Researcher: What surface of the target does the binder cover?

Modeller: The target is a DUF5678 domain-containing protein from Thermoplasmatales archaeon I-plasma. The site spans short strands, the loops beside them and parts of neighboring helices, with aromatic and aliphatic side chains on one side and a cluster of acids on the other.

Researcher: The target sequence is: MTMQIPLEVLEDFTEYAKNAEYANSIYQELKGHVGYFVAIAEGRILGYSSDKEELTEKFGNIKGVYIDLITPENLIWIL

The starting antibody Fv is: VH: QVQLKESGPGLVAPSQSLSITCTVSGFSDTSGRVHWVRQPPGKGLEWLGVIRFSGRVRYNSALMSRLSINRDNSKSQVFLKLNSLQTDDTAIYYCARYEDSGPQFTDYWGQGTLVTVSA VL: DIQMTQSPASLSASVGETVTITCRASENVYYPVAWYQHKQGKSPQLLVYNAARLAEGVPSRFSGSGSGTQFSLKINSLQPEDFGSYYCQHFYYSPYTFGGGTKLEIK

Backbone model:
Amino acid sequence: MTMQIPLEVLEDFTEYAKNAEYANSIYQELKGHVGYFVAIAEGRILGYSSDKEELTEKFGNIKGVYIDLITPENLIWIL
Amino acid sequence: QVQLKESGPGLVAPSQSLSITCTVSGFSDTSGRVHWVRQPPGKGLEWLGVIRFSGRVRYNSALMSRLSINRDNSKSQVFLKLNSLQTDDTAIYYCARYEDSGPQFTDYWGQGTLVTVSA
Amino acid sequence: DIQMTQSPASLSASVGETVTITCRASENVYYPVAWYQHKQGKSPQLLVYNAARLAEGVPSRFSGSGSGTQFSLKINSLQPEDFGSYYCQHFYYSPYTFGGGTKLEIK
């Protein structure tokens, strides 16, 4: 029995695959920066530095900014 | 073209001070920080300190009573001063800057300048 | 201050051999550790950053590993241009101390 998949379902699978690839690329970017400090605000990465104090000077005035060391343990928290 | 270059006195007497200028060119980033590193003859690399674009500094703990680092951002220059020189302050002195806000970590070093402390 | 204890201080090896250099941090530095090559008459050159990331243009025969207090630089299949001095450095919090160095010489 050959099943025809509706175009809407195919588009949905394409969107899921695209979203999964996008999520993996952001995870790989953060994982690739383990050992850096990161500044994050409003759901986006503002910058990385090996010097936390530099990030604080640069981004510390942004309301709600989060600045911390990227480790495997806190990577899920950042995401 | 990115470049760092140290300019120092060459020969300095004990108990005097040395001053070295690091001139930084080819960067447009106003957030750059500069590290100072030295290598005494026959010995390893020794971190001396860092100055951030804001002028905030951190120093090697063993040298902090004699060491000061300043910058003039309008001239793209960073200055190292070491007081009360001893002969074991003889070393090649380097300035270095990193580009570490992007996906790659890249280092830039000056060629180094030899300072000899001798009577 | 965080101290980096690097070993060995010197090492003799032949072209084609594989060598490993280690650094031990006196307290947990997690990941921000770099490795440099320093040849006489030249400026230091970054090889590895954040424990295991290879710097731009560095041959894949170099690799870094470790976390916490134990870090290693491995050089597979040594080439003539690999002889020189090697240093680790941490960037967890200042002072950003170097290891004592390893002089790698041809046997």

Modeller: Numbering runs sequentially along each chain. Binder residues carry VH or VL, and residues without a chain label are the target's. Every structure and effect on binding here is a prediction, plausible at best, and none is measured. Each variant is compared with the parent sequence, meaning the best design so far. The starting Fv has no reliably modelled position on the target.

Researcher: What do VH Ser101Trp and VL Asn50Gln do together?

Modeller: The variant ranks worse, so the parent sequence stays. The swaps add a bulky ring to CDR-H3 and lengthen an amide in CDR-L2, but neither version docks convincingly, so contacts cannot explain the result.

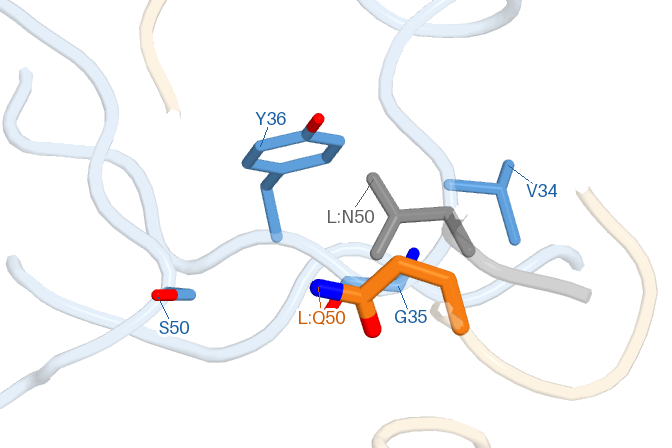
VL Asn50Gln near target Val34, Gly35, Tyr36 and Ser50, with the old side chain gray, the new one orange and target residues blue. Throughout, dashed lines are the polar contacts of just the one model drawn; the description keeps to bonds found in a majority of the models.

Researcher: And VH Gln104Met with VL Phe91Gln?

Modeller: That pair is computed to be unfavorable and is dropped. CDR-H3 becomes greasier while CDR-L3 trades a ring for a polar amide. The placement remains uncertain, and neither swap can be singled out.

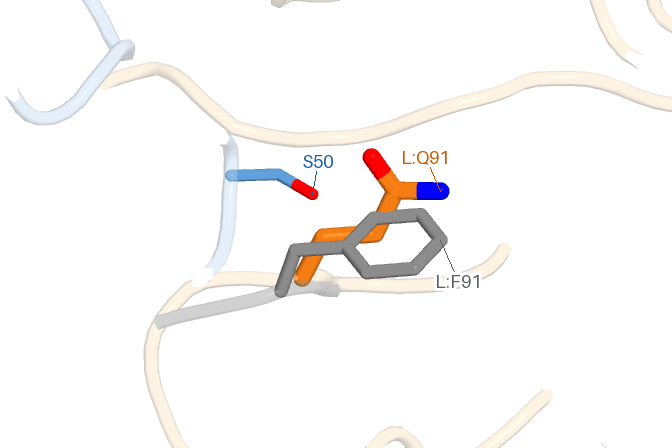
VL Phe91Gln beside target Ser50.

Researcher: What about VH Phe105Gly, VL Tyr31Ile and VL Tyr92Phe?

Modeller: This variant is expected to be a weaker binder and is set aside. It removes rings from CDR-H3 and CDR-L1 and a hydroxyl from CDR-L3. Less aromatic surface could matter, but there is no dependable complex to support that inference.

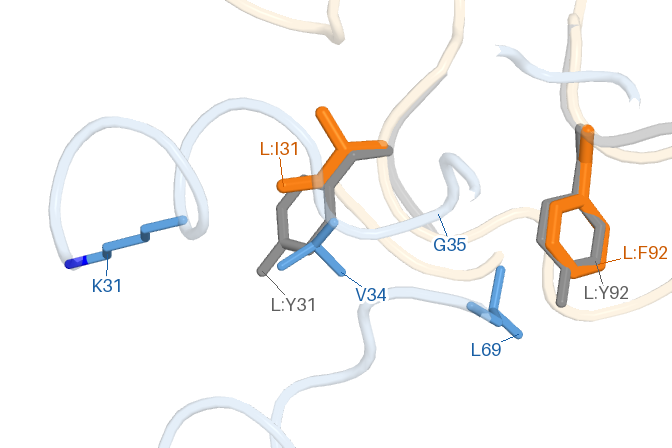
VL Tyr92Phe and VL Tyr31Ile near target Lys31, Val34, Gly35 and Leu69, with the old binder laid onto the new pose.

Researcher: How does VL Asn50Asp fare alone?

Modeller: It ranks worse, and the starting Fv remains the parent sequence. The swap puts a negative charge in CDR-L2 with little change in size. Docking is unresolved before and after, so the cause is unclear.

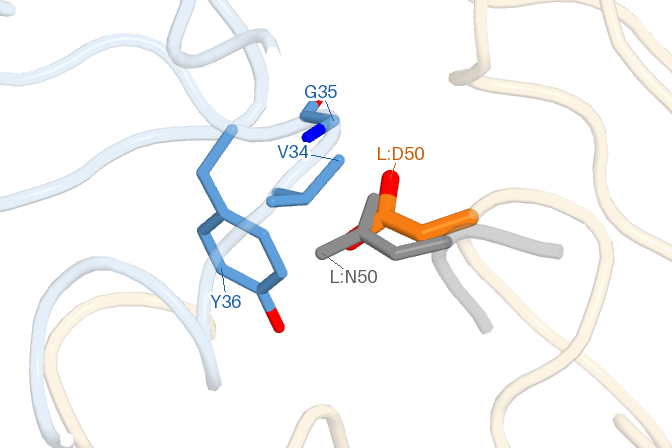
VL Asn50Asp near target Val34, Gly35 and Tyr36.

Researcher: What happens with VH Arg56Ser?

Modeller: It is predicted to strengthen binding and becomes the parent sequence. The Fv now takes a defined position, with VH Ser56 in CDR-H2 hydrogen bonding to Glu57 on a helix. Arginine might seem the natural partner for an acid, but a short side chain may let the loop approach more closely.

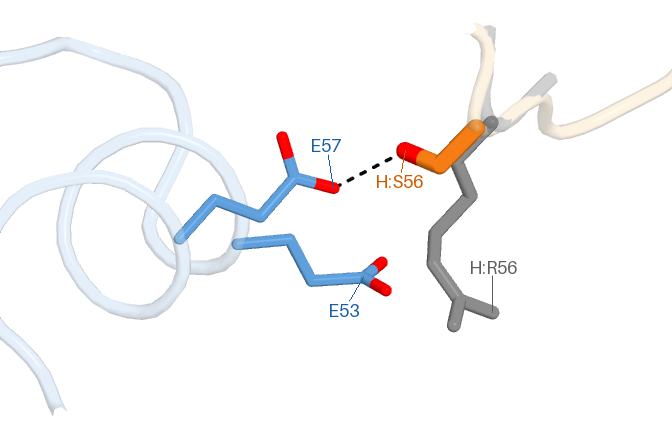
VH Arg56Ser with target Glu53 and Glu57.

Researcher: And VH Arg33Thr?

Modeller: The swap is computed to be unfavorable, so the arginine stays. From CDR-H1, VH Arg33 hydrogen bonds to Ser49 and Ser50, lies against Asp51 and Glu54, and forms salt bridges with both acids. With threonine, the Fv no longer docks reliably. Presumably the position needs arginine's reach and positive charge.

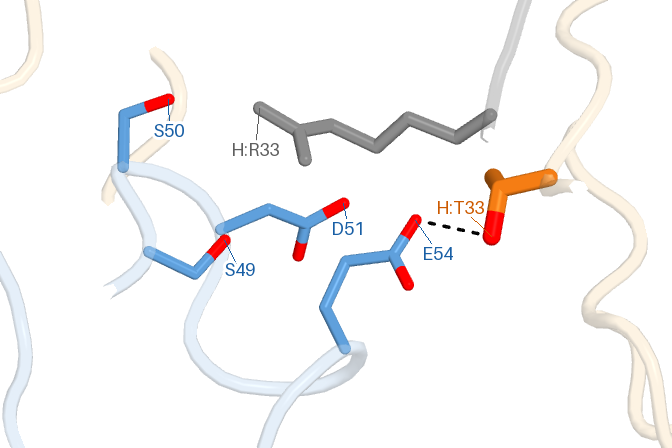
VH Arg33Thr with target Ser49, Ser50, Asp51 and Glu54.

Researcher: What about VH Phe53Tyr with VL Phe91Tyr?

Modeller: This variant ranks better, and both swaps carry forward. In CDR-L3, VL Phe91 only grazes Phe37 and Ser50, whereas the tyrosine rests against Ser50. VH position 53, in CDR-H2, makes no lasting contact with either ring, and VH Arg52 loses its packing on Glu54. The closer fit at Ser50 may help, though the swaps are not tested separately.

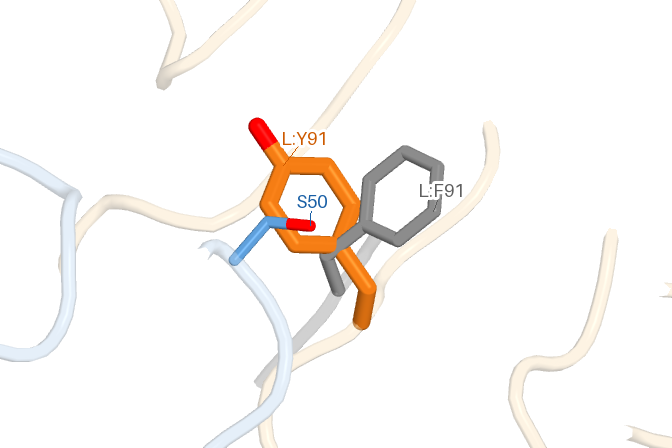
VL Phe91Tyr beside target Ser50.

Researcher: How about combining VH Arg33Thr, VH Phe105Gly and VL Tyr31Ile?

Modeller: That is expected to be a much weaker binder and is discarded. VH Thr33 only brushes Asp51 and Glu54, without the salt bridges. VH Gly105 gives up the ring's packing on Tyr36 and Ser50. VL Ile31 touches Gly35 and Thr71, where the tyrosine covers Val34, Thr71 and Pro72. New VL contacts appear with Val34, Tyr36 and Phe37, but apparently cannot offset the combined losses.

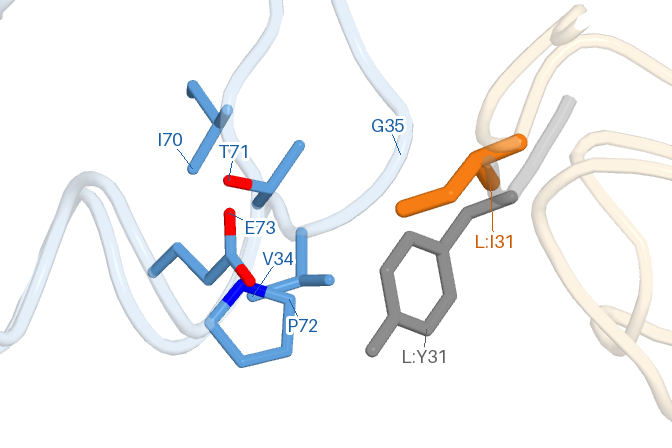
VL Tyr31Ile with target Val34, Gly35, Thr71 and Pro72.

Researcher: What do VH Ser54Arg and VH Pro103Glu give?

Modeller: Together they are predicted to weaken binding greatly, leaving the parent sequence unchanged. In CDR-H2, VH Arg54 lies against Glu57 in place of the serine's hydrogen bond. In CDR-H3, the backbones of VH Pro103 and VH Gln104 both hydrogen bond to Tyr36, and the variant loses both bonds. VH Glu103 bonds to His33 but sits near the like charge of Glu29. Repulsion and a loosened loop are plausible causes, though either swap could contribute.

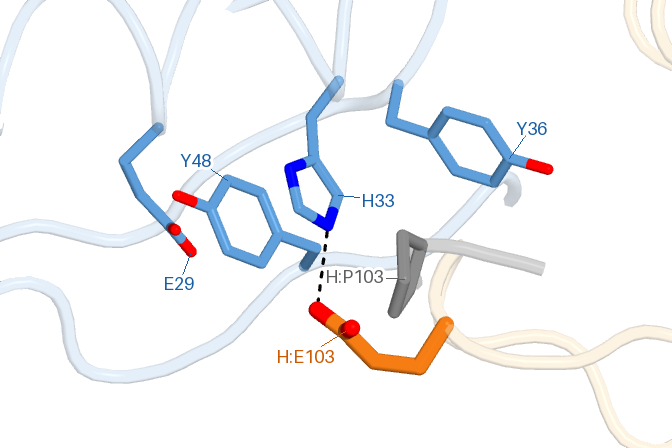
VH Pro103Glu with target Glu29, His33, Tyr36 and Tyr48.

Researcher: And VH Arg33Thr paired with VH Pro103Glu?

Modeller: The pair ranks worse and is not kept. VH Thr33 hydrogen bonds to Glu54 but cannot form salt bridges. VH Glu103 has no stable contact, so the proline's backbone bond to Tyr36 is gone. VH Asp100 also trades its hydrogen bonds with Ser50 for contact with Tyr36, suggesting that CDR-H3 shifts.

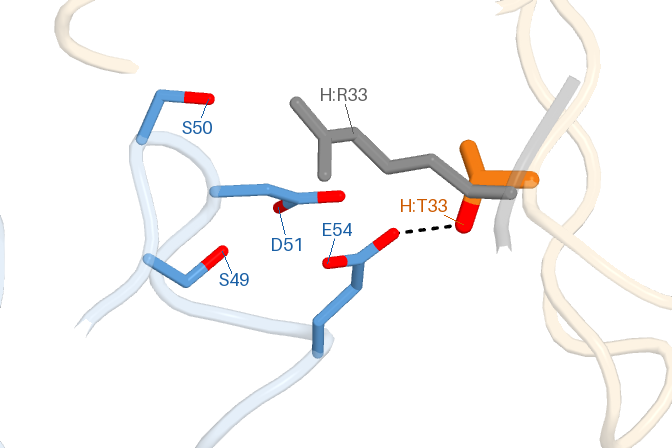
VH Arg33Thr with target Ser49, Ser50, Asp51 and Glu54.

Researcher: What does VL Tyr92Asn do?

Modeller: A weaker binder is expected, so the tyrosine stays. Its ring in CDR-L3 lies on Phe37 and Leu69, two hydrophobic strand residues that asparagine hardly reaches. VH Gln104 also loses its backbone bond to Tyr36, while VH Arg33 and VH Asp100 gain contacts with Ser49. A small polar side chain seems a poor cover for this nonpolar patch.

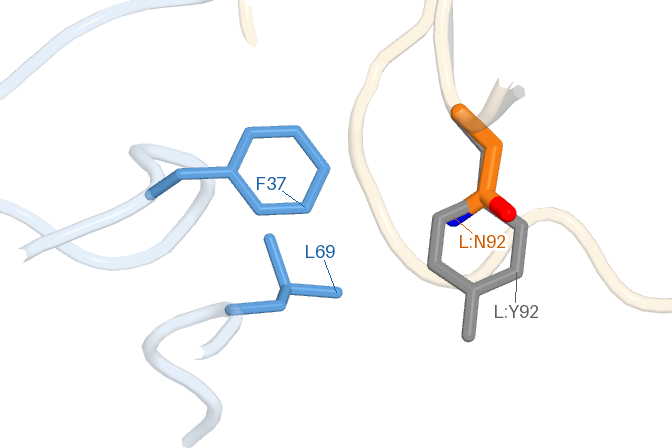
VL Tyr92Asn with target Phe37 and Leu69.

Researcher: And VH Asp100Pro?

Modeller: It is computed to be highly unfavorable and is dropped. VH Asp100, in CDR-H3, sits against Ser50 and hydrogen bonds to both its side chain and backbone, despite lying near the like charge of Glu54. With proline, the Fv has no dependable placement. Losing those bonds and constraining the backbone probably cost more than removing the repulsion saves.

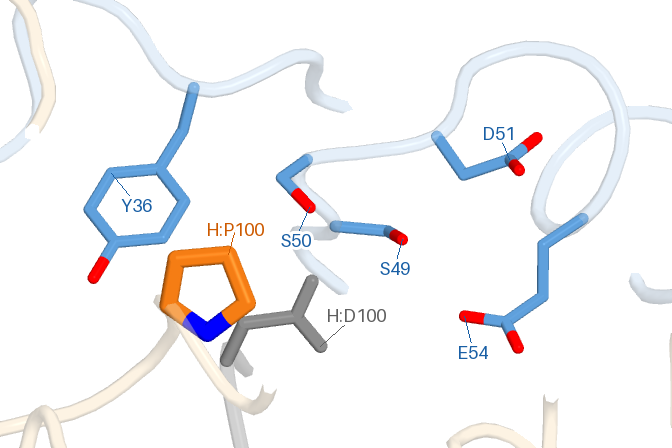
VH Asp100Pro near target Tyr36, Ser49, Ser50, Asp51 and Glu54, with the variant laid onto the earlier design's pose.

Researcher: What about VH Arg52Tyr, VH Pro103Gly and VL Tyr31Phe?

Modeller: The variant ranks worse, and none of these carries forward. VH Tyr52, in CDR-H2, hydrogen bonds to Asp51 and lies across the acidic cluster, but lacks the arginine's salt bridges to Asp51 and Glu53. VH Gly103 scarcely meets Tyr36, and VH Phe105 and VL Tyr49 stop packing on it. VL Phe31 keeps the tyrosine's contacts and adds Gly35. The lost charge pairing and looser hold on Tyr36 are the likelier causes.

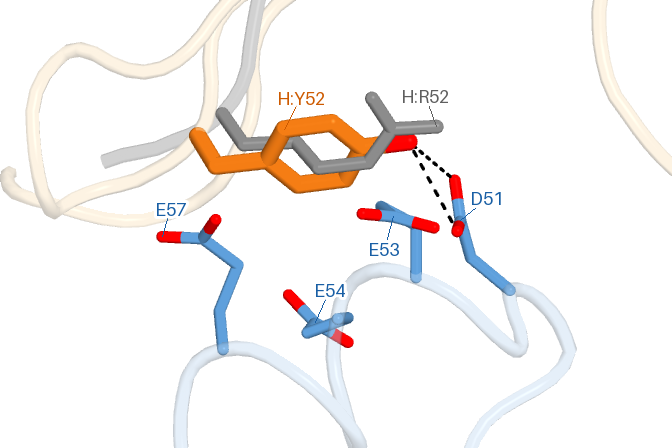
VH Arg52Tyr with target Asp51, Glu53, Glu54 and Glu57.

Researcher: How do VH Ser54Arg, VH Val57Thr and VL Tyr93Asn fare?

Modeller: They are predicted to strengthen binding, and this variant becomes the parent sequence. Where serine offers a hydrogen bond, VH Arg54 packs against Glu57 and makes hydrogen bonds involving each residue's backbone. VH position 57 and VL position 93 have no persistent target contact before or after. VH Arg33 gains a bond to Ser49, and it and VH Arg52 settle against Glu54, although VH Arg52 leaves Glu57 and VL Tyr92 leaves Phe37. VH Arg54 may help, but it also appears in a variant that ranks far worse, so its value may depend on the accompanying swaps.

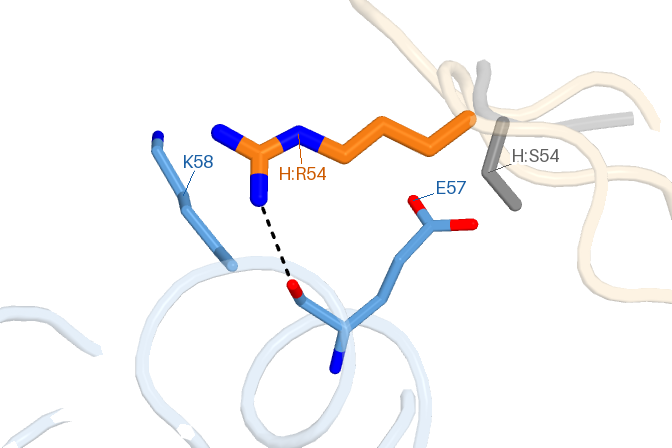
VH Ser54Arg with target Glu57 and Lys58.

Researcher: And VH Arg52Ser with VL Arg53Ser and VL Tyr96Trp?

Modeller: That combination ranks far worse and is discarded. In the parent sequence, VH Arg52 forms salt bridges with Asp51 and Glu53, VL Arg53 in CDR-L2 bonds to the Gly32 backbone, and VL Tyr96 in CDR-L3 bonds to Asp51. The variant fails to dock reliably. Removing two partners of Asp51 may matter, but the individual effects cannot be separated.

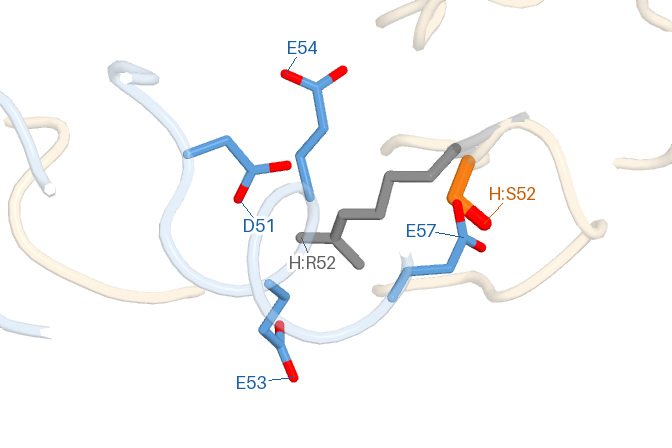
VH Arg52Ser near target Asp51, Glu53, Glu54 and Glu57, with the variant laid onto the earlier design's pose.

Researcher: What about VH Phe105Leu with VL Tyr91Asp?

Modeller: A much weaker binder is expected, so the parent sequence stands. Both original rings press on Ser50, and VH Phe105 also meets Tyr36, while the replacements only skim those residues. VH Arg33 loses its bond to Ser49 and its packing on Glu54, though VL Arg53 gains contacts with Val34 and Tyr36. Smaller side chains probably leave this region underfilled, and the aspartate adds negative charge near an acidic surface.

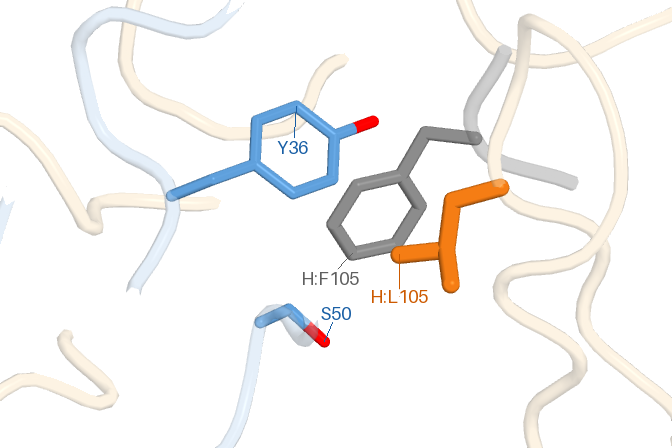
VH Phe105Leu with target Tyr36 and Ser50.

Researcher: Which design comes out best overall?

Modeller: The one carrying VH Phe53Tyr, VH Ser54Arg, VH Arg56Ser, VH Val57Thr, VL Phe91Tyr and VL Tyr93Asn. It ranks far better than the start, and its predicted interface is moderately confident.

Its sequence is: VH: QVQLKESGPGLVAPSQSLSITCTVSGFSDTSGRVHWVRQPPGKGLEWLGVIRYRGSTRYNSALMSRLSINRDNSKSQVFLKLNSLQTDDTAIYYCARYEDSGPQFTDYWGQGTLVTVSA VL: DIQMTQSPASLSASVGETVTITCRASENVYYPVAWYQHKQGKSPQLLVYNAARLAEGVPSRFSGSGSGTQFSLKINSLQPEDFGSYYCQHYYNSPYTFGGGTKLEIK

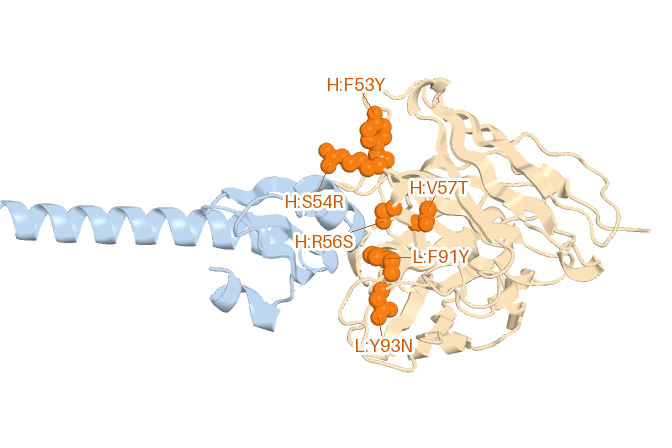
The whole final complex, with the target pale blue, the binder pale orange and side chains that differ from the start as orange spheres.

Researcher: So what does this target want from a binder?

Modeller: The predictions favor long, positive side chains facing Asp51, Glu53 and Glu54, supplied by VH Arg33, VH Arg52 and VH Arg58, with VL Tyr96 also bonding to Asp51. At Glu57 they favor a close-fitting CDR-H2 that offers backbone hydrogen bonds, with a small serine at VH position 56.

Around Ser50 and Tyr36, they favor the hydrogen bonds of VH Asp100, rings at VH Phe105 and VL Tyr91, and VH Pro103, which may hold the loop backbone toward Tyr36. Aromatic side chains at VL Tyr31 and VL Tyr92 suit the surface running from Val34 to Leu69, Thr71 and Pro72.

The changes to avoid, as modelled, are replacing the arginines that pair with the acids, shrinking those rings, putting proline at VH position 100, and adding acids at VH position 103 or VL position 91. The evidence is clearest for VH Arg33, VH Ser56, VH Asp100 and VL Tyr92, each tested by a single swap. The rest is inferred from combined swaps and modelled contacts.